# Substitutions in a minibinder against a bacterial nucleotidyl transferase domain protein

The target is a bacterial polymerase nucleotidyl transferase domain-containing protein.

Target sequence: MLTKDKILATLHEYKEEHKEQYGIEQIGIFGSYAREKATEQSDVDVFISLKHSNLFLLSRIRIELEELLGVPTDIVQLRERMNSYLKKQIEQEAISA

Starting binder: NEPAMRFFLRKIREAKDDPKKSGSHVRFFIRNFRIVQASGLFSPEGSRQVTDLLRQAAEILSQ

A model of the two together, with the target as the first chain:
């Protein structure tokens, strides 16, 4: 099973590799992997900040990260206006890569 | 946007025989499209591009 540290290392490398091309400002995890409470059924919950909002790019990044990690991966783009519960969860749990 | 749209369709095509994976790609895309729509920051041309992309994805998955 993937560890928190291995996930963060992969996200860091991904950010550095695609930073210019994708405009990645920030990337990290929250949720069960960040809390070290993940099970075999847990998705990796990724948060990301992008220089320019783009639906197609967000979808691409999710797919690429899922392939790299080998575990179902969800991604949330940080936005000024976002679900308050989700925003609070990220603020409490986020670990930047 | 066109390289990312081609990428999406390629990944749908690659996952054609894996409904769980192809379904997850489509559901994620639709969820985030609906979020963008609800924000009102949405061009008519952008909507047509998304609708056309989803139609192409459905066509691939129906084959």
């Amino acid at each position: 099973m993937l560890t928190k540290d291995k996930i963060l290392a992969t996200l860091h490398e991904y950010k550095e590799e695609h930073k210019e091309q994708y405009g990645i400002e920030q990337i990290g995890i929250f949720g069960s992997y960040a809390r070290e409470k993940a099970t075999e059924q847990s998705d990796v919950d990724v948060f990301i900040s992008l220089k320019h909002s783009n639906l197609f790019l967000l979808s691409r990044i999710r797919i690429e990260l899922e392939e790299l990690l080998g575990v179902p991966t969800d991604i949330v783009q940080l936005r000024e206006r976002m679900n308050s519960y989700l925003k609070k969860q990220i603020e409490q749990e986020a670990i930047s890569a | 946007n066109e390289p990312a749209m081609r990428f999406f369709l390629r990944k749908i095509r690659e996952a054609k025989d894996d409904p769980k994976k192809s379904g997850s790609h489509v559901r994620f895309f639709i969820r985030n499209f609906r979020i963008v729509q609800a924000s009102g920051l949405f061009s008519p041309e952008g909507s047509r591009q998304v609708t056309d992309l989803l139609r192409q994805a459905a066509e691939i998955l129906s084959q």

All structures and binding outcomes here are computational predictions, and none has been measured.

## Candidate 1: Pro3 to Trp

Binder Pro3, in helix 1, makes no steady contact with the target. Is Trp predicted to strengthen or weaken binding?

Result: It is predicted to weaken it, so the starting design stays. Trp3 only grazes target Arg60, which does not explain the loss.

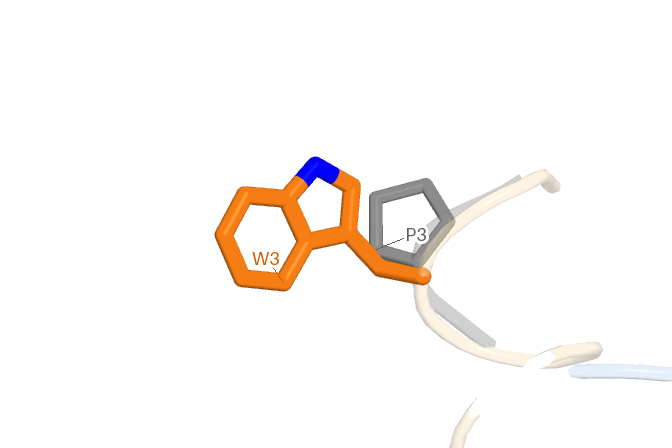
Pro3 to Trp, with the old side chain gray and the new one orange; target residues, elsewhere blue, are too distant to appear. In every panel, a dashed line is a polar contact in that particular model; the text follows the consensus of the predictions, so the two can differ.

## Candidate 2: Met5 to Ser, His25 to Gln

Binder Met5 (helix 1) rests on target Phe56, while binder His25 (helix 2) hydrogen-bonds to target Arg62 and touches Ile63. Is this variant predicted to bind more strongly?

Result: No, it is predicted to bind far more weakly, with no reliable placement on the target. Either substitution could be responsible.

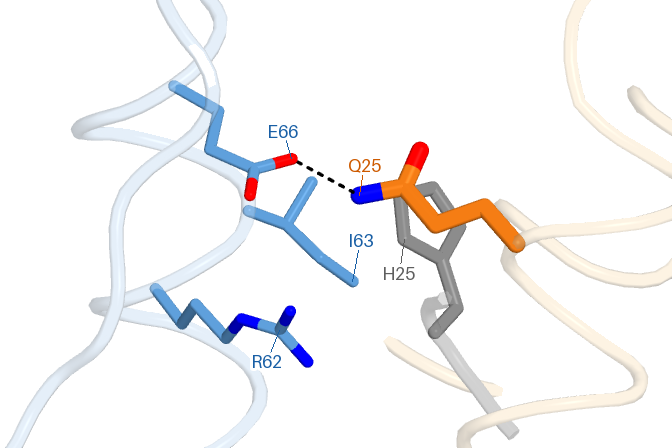
His25 to Gln, beside target Arg62, Ile63 and Glu66.

## Candidate 3: Phe28 to Ala

Binder Phe28 (helix 2) lies against target Leu58, Ser59, Arg62 and Ile75. What happens to binding with Ala here?

Result: Predicted binding goes up, making this the best design so far. Ala28 touches only target Arg62, but binder Asn32 now reaches target Leu58, which may help offset the missing ring.

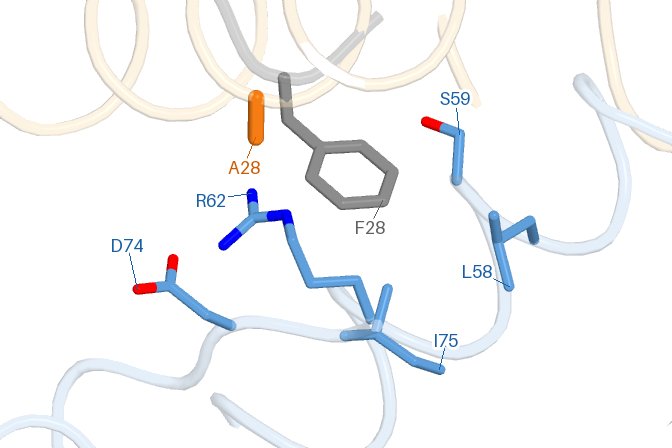
Phe28 to Ala, beside target Leu58, Ser59, Arg62 and Ile75.

## Candidate 4: Met5 to Leu, Val50 to Ile

Binder Met5 and Val50 (helix 3) both contact target Phe56. Do these substitutions do anything to binding at all?

Result: Yes, they weaken predicted binding. Both keep that contact and Ile50 adds target Leu55, but binder Asn1 loses its hydrogen bond to target Asn54. Shape may matter here as well as hydrophobicity.

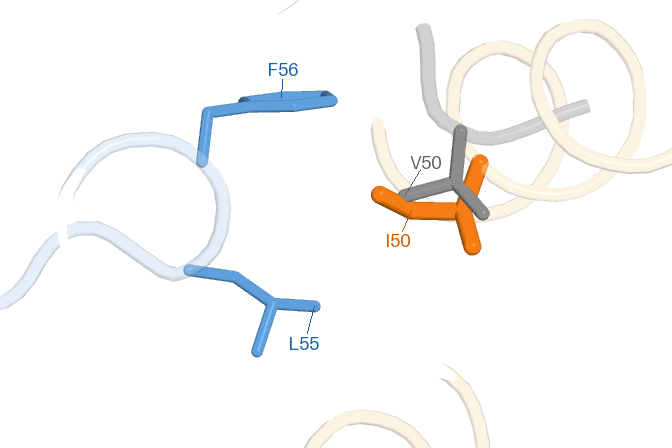
Val50 to Ile, beside target Leu55 and Phe56.

## Candidate 5: Val36 to Tyr

Binder Val36 (helix 2) just brushes target Arg79. Is Tyr predicted to strengthen or weaken binding?

Result: It is predicted to weaken it greatly, leaving no dependable model of the complex. The larger ring may not fit this version of the binder.

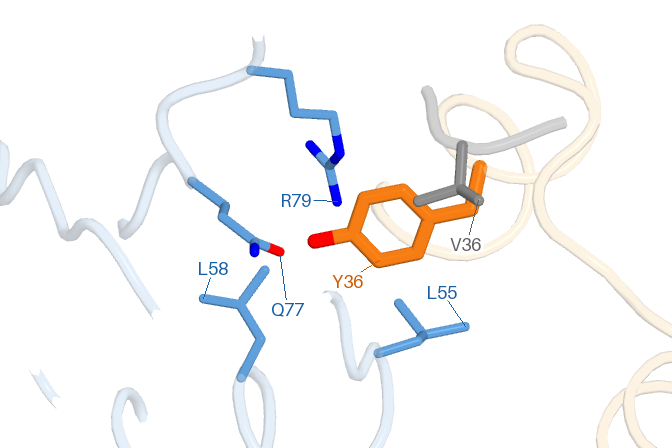
Val36 to Tyr, overlaid on the earlier pose, with target Leu55, Leu58, Gln77 and Arg79.

## Candidate 6: Asn1 to Ile, Phe8 to Met

The binder's terminal Asn1 hydrogen-bonds to target Asn54 and touches Phe56. Binder Phe8 (helix 1) skims target Ser59 and Ile63. Is this variant predicted to bind more strongly?

Result: No, computed binding is far weaker and the placement uncertain. Ile cannot form side-chain hydrogen bonds and Met lacks the ring; either loss could matter.

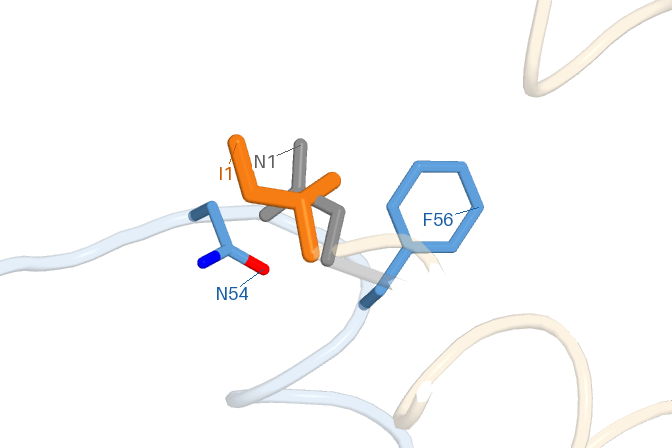
Asn1 to Ile, beside target Asn54 and Phe56.

## Candidate 7: Ala28 to Phe, Val50 to Ala

Binder Ala28 touches target Arg62, and binder Val50 touches target Phe56. What happens to binding in this variant?

Result: Predicted binding goes up, and both substitutions carry forward. Phe28 regains its original contacts, and Ala50 still meets target Phe56. Binder Phe29 loses target Ser59, and binder Asn32 loses target Leu58. Only Ala50 now differs from the start, so it accounts for the gain over that design, perhaps by leaving target Phe56 more room.

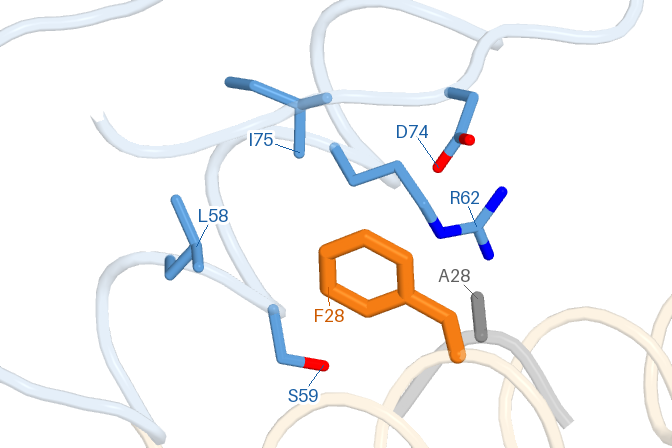
Ala28 to Phe, beside target Leu58, Ser59, Arg62 and Ile75.

## Candidate 8: Phe8 to Lys, Phe28 to Arg

Binder Phe8 skims target Ser59 and Ile63, while binder Phe28 covers target Leu58, Ser59, Arg62 and Ile75. Do these substitutions affect binding at all?

Result: Yes, they sharply weaken predicted binding, and no trustworthy pose emerges. Positive charges probably substitute poorly for these rings, especially beside target Arg62.

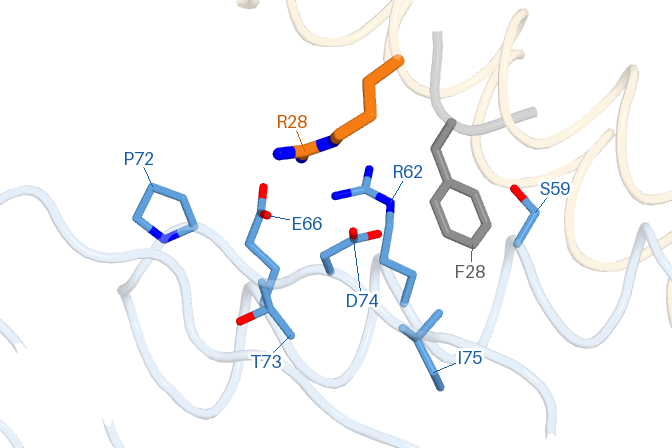
Phe28 to Arg, overlaid on the earlier pose, with target Ser59, Arg62, Glu66, Asp74 and Ile75.

## Candidate 9: Pro3 to Gln, His25 to Pro

Binder Pro3 now grazes target Arg60, and binder His25 engages target Arg62 and Ile63. Is this pair predicted to strengthen or weaken binding?

Result: It is predicted to weaken it greatly, with no reliable pose. Pro25 cannot supply histidine's hydrogen bond and may distort helix 2, though its effect is not isolated.

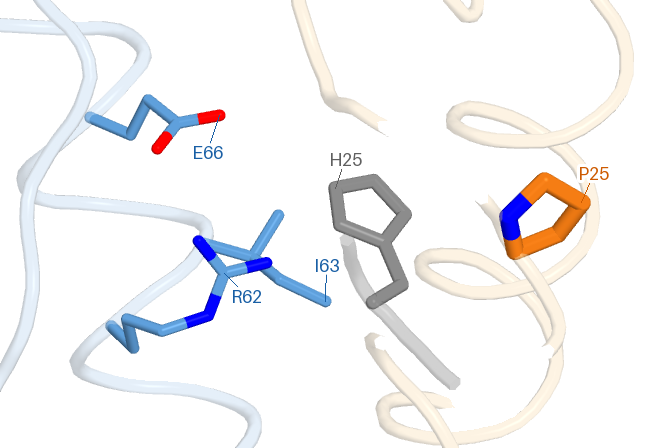
His25 to Pro, overlaid on the earlier pose, with target Arg62, Ile63 and Glu66.

## Candidate 10: Ala4 to Gln, Phe29 to Arg

Binder Ala4 (helix 1) touches target Phe56, and binder Phe29 (helix 2) touches target Leu55 and Phe56. Is this variant predicted to bind more strongly?

Result: No, modelled binding is far weaker, and the binder cannot be placed confidently. Long polar side chains probably suit this hydrophobic patch poorly.

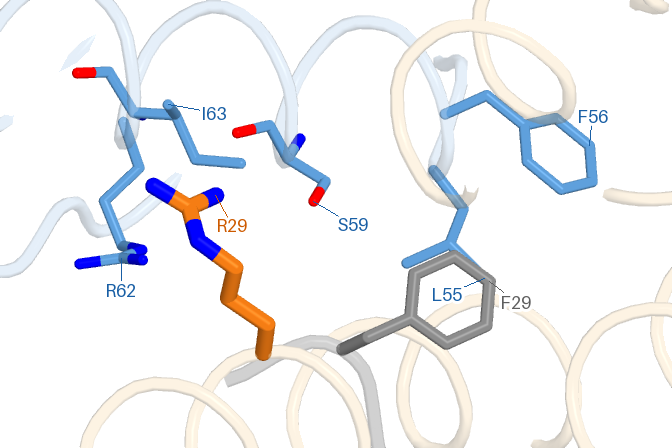
Phe29 to Arg, overlaid on the earlier pose, with target Leu55, Phe56 and Ser59.

## Candidate 11: Ala4 to Phe

Binder Ala4 sets its methyl group against target Phe56. What happens to binding with Phe here?

Result: Predicted binding drops steeply. Phe4 contacts target Phe56, Leu57 and Arg60, and binder Phe8 settles on target Ile63, but binder Met5, Ala50 and Leu53 all lose target Phe56. The ring seems to displace its neighbors.

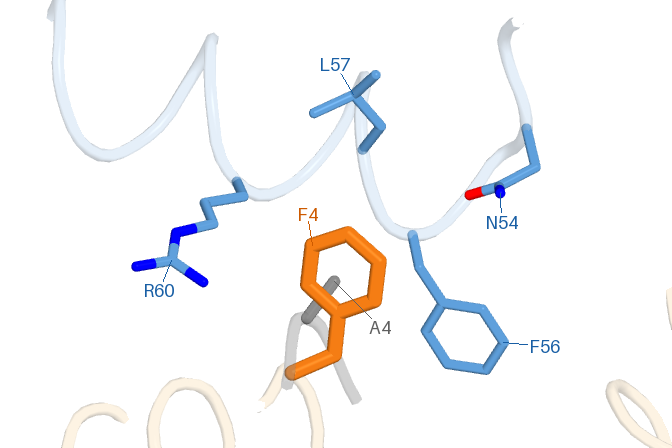
Ala4 to Phe, beside target Asn54, Phe56, Leu57 and Arg60.

## Candidate 12: Arg31 to Asn, Ile35 to Asp

In binder helix 2, Arg31 forms a salt bridge with target Asp74, and Ile35 brushes target Arg79. Does this pair do anything to binding?

Result: Yes, it greatly weakens predicted binding and leaves the pose uncertain. Removing the salt bridge is a plausible cause, though Asp35 may contribute.

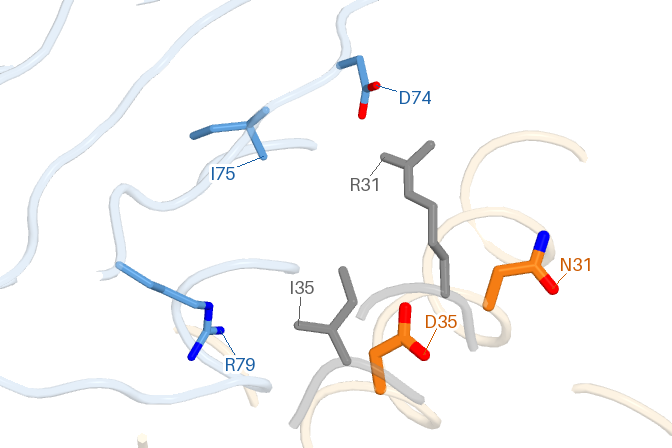
Arg31 to Asn and Ile35 to Asp, overlaid on the earlier pose, with target Asp74, Ile75 and Arg79.

## Candidate 13: Asn1 to Gln

In the best design so far, binder Asn1 only grazes target Gln21. Is Gln predicted to strengthen or weaken binding?

Result: It is predicted to weaken it greatly. Gln1 rests against target Gln21, and the contacts do not explain the drop.

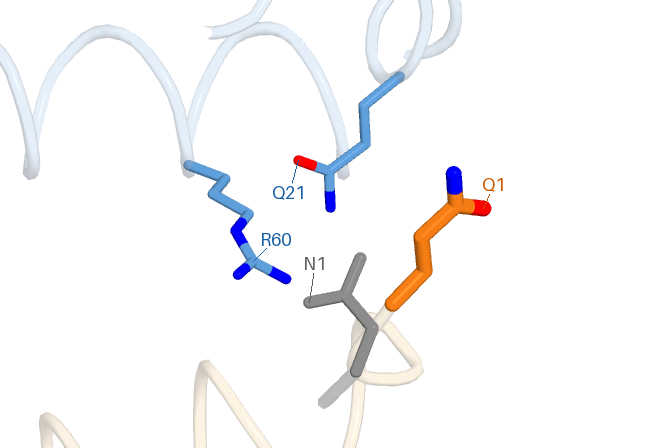
Asn1 to Gln, beside target Gln21 and Arg60.

## Candidate 14: Phe28 to Gln, Gly46 to Ile

Binder Phe28 covers target Leu58, Ser59, Arg62 and Ile75, while binder Gly46 (helix 3) scarcely reaches target Phe56. Is this variant predicted to bind more strongly?

Result: No, it is expected to bind far more weakly. Gln28 keeps only target Arg62, and Ile46 remains marginal. Since Ala28 is tolerated, losing the ring may not be the whole reason; Gln's polarity or Ile's bulk could matter.

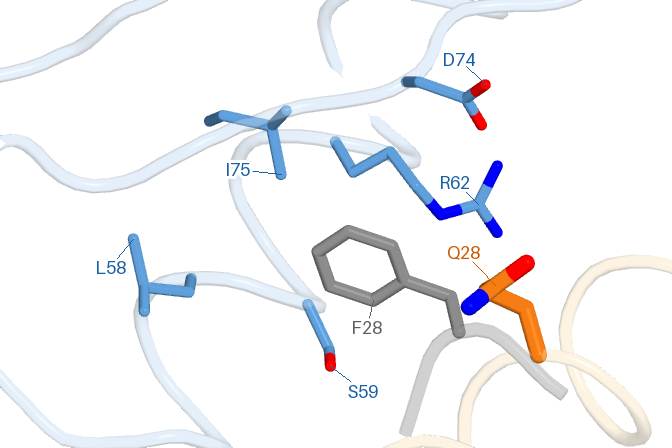
Phe28 to Gln, beside target Leu58, Ser59, Arg62 and Ile75.

## Candidate 15: Val36 to Tyr, Phe42 to Ile

Binder Val36 brushes target Arg79, and binder Phe42, in a loop, rests on target Leu55. What happens to binding in this variant?

Result: Predicted binding goes up, and both substitutions carry forward. Tyr36 lies against target Ser53, Asn54 and Leu55, hydrogen-bonding to the target's Asn54 backbone and Gln77. Ile42 only skims target Leu55, while binder Asn32 and Leu41 gain target Leu58 and Ser53, respectively. The smaller Ile42 may provide room that Tyr36 lacks in candidate 5, although binder positions 28 and 50 also differ there.

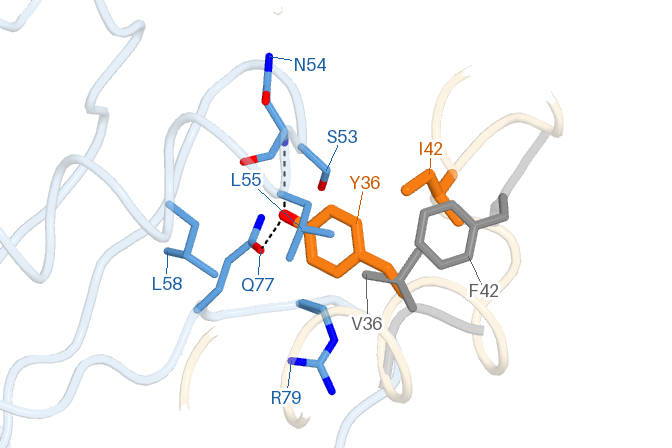
Val36 to Tyr and Phe42 to Ile, beside target Ser53, Asn54, Leu55 and Gln77.

## Candidate 16: Asn1 to Leu, Phe28 to Gln

Binder Asn1 again hydrogen-bonds to target Asn54 and touches Phe56. Binder Phe28 covers target Leu58, Ser59, Arg62 and Ile75. Do these substitutions affect binding at all?

Result: Yes, they weaken predicted binding. Leu1 holds no steady contact. Gln28 touches target Arg62 and hydrogen-bonds to Asp74, possibly displacing binder Arg31, whose salt bridge disappears. Binder Phe29 gains target Ser59, but binder Leu41 loses target Ser53.

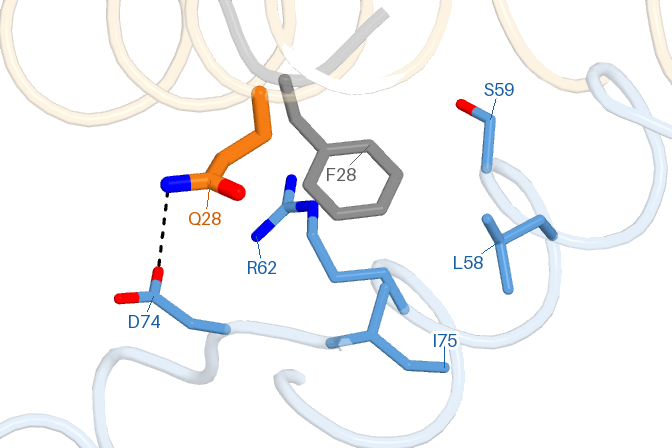
Phe28 to Gln, beside target Leu58, Arg62, Asp74 and Ile75.

## What this target wants from a binder

Candidate 15 is the best overall, predicted to bind far better than the start. It carries Val36 to Tyr, Phe42 to Ile and Val50 to Ala.

Final binder: NEPAMRFFLRKIREAKDDPKKSGSHVRFFIRNFRIYQASGLISPEGSRQATDLLRQAAEILSQ

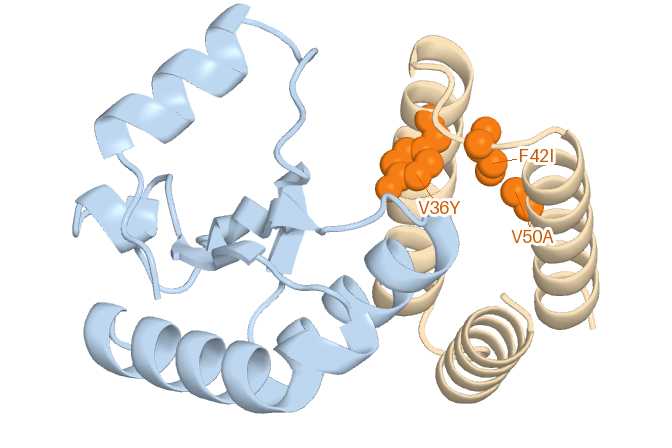
The final complex, with the target pale blue, the binder pale orange and side chains that differ from the start as orange spheres.

The predictions favor a fitted hydrophobic surface around target Leu55 and Phe56, built from binder Met5, Phe29, Phe33 and Leu53, with small side chains at positions 4 and 50. They favor Tyr36, which both packs and hydrogen-bonds, when Ile42, Phe28 and Ala50 accompany it. Binder Phe7 and Phe28 extend the packing along the target helix, though Ala also serves at 28.

The favored design keeps its polar pairings: binder Asn1, Lys11, His25 and Arg31 meet target Asn54, Glu67, Arg62 and Asp74, respectively. The predictions disfavor bulk at binder position 4 and replacing Asn1. On the less direct evidence of paired substitutions, they also disfavor polar or charged side chains at 28 and 29, and giving up His25 or Arg31.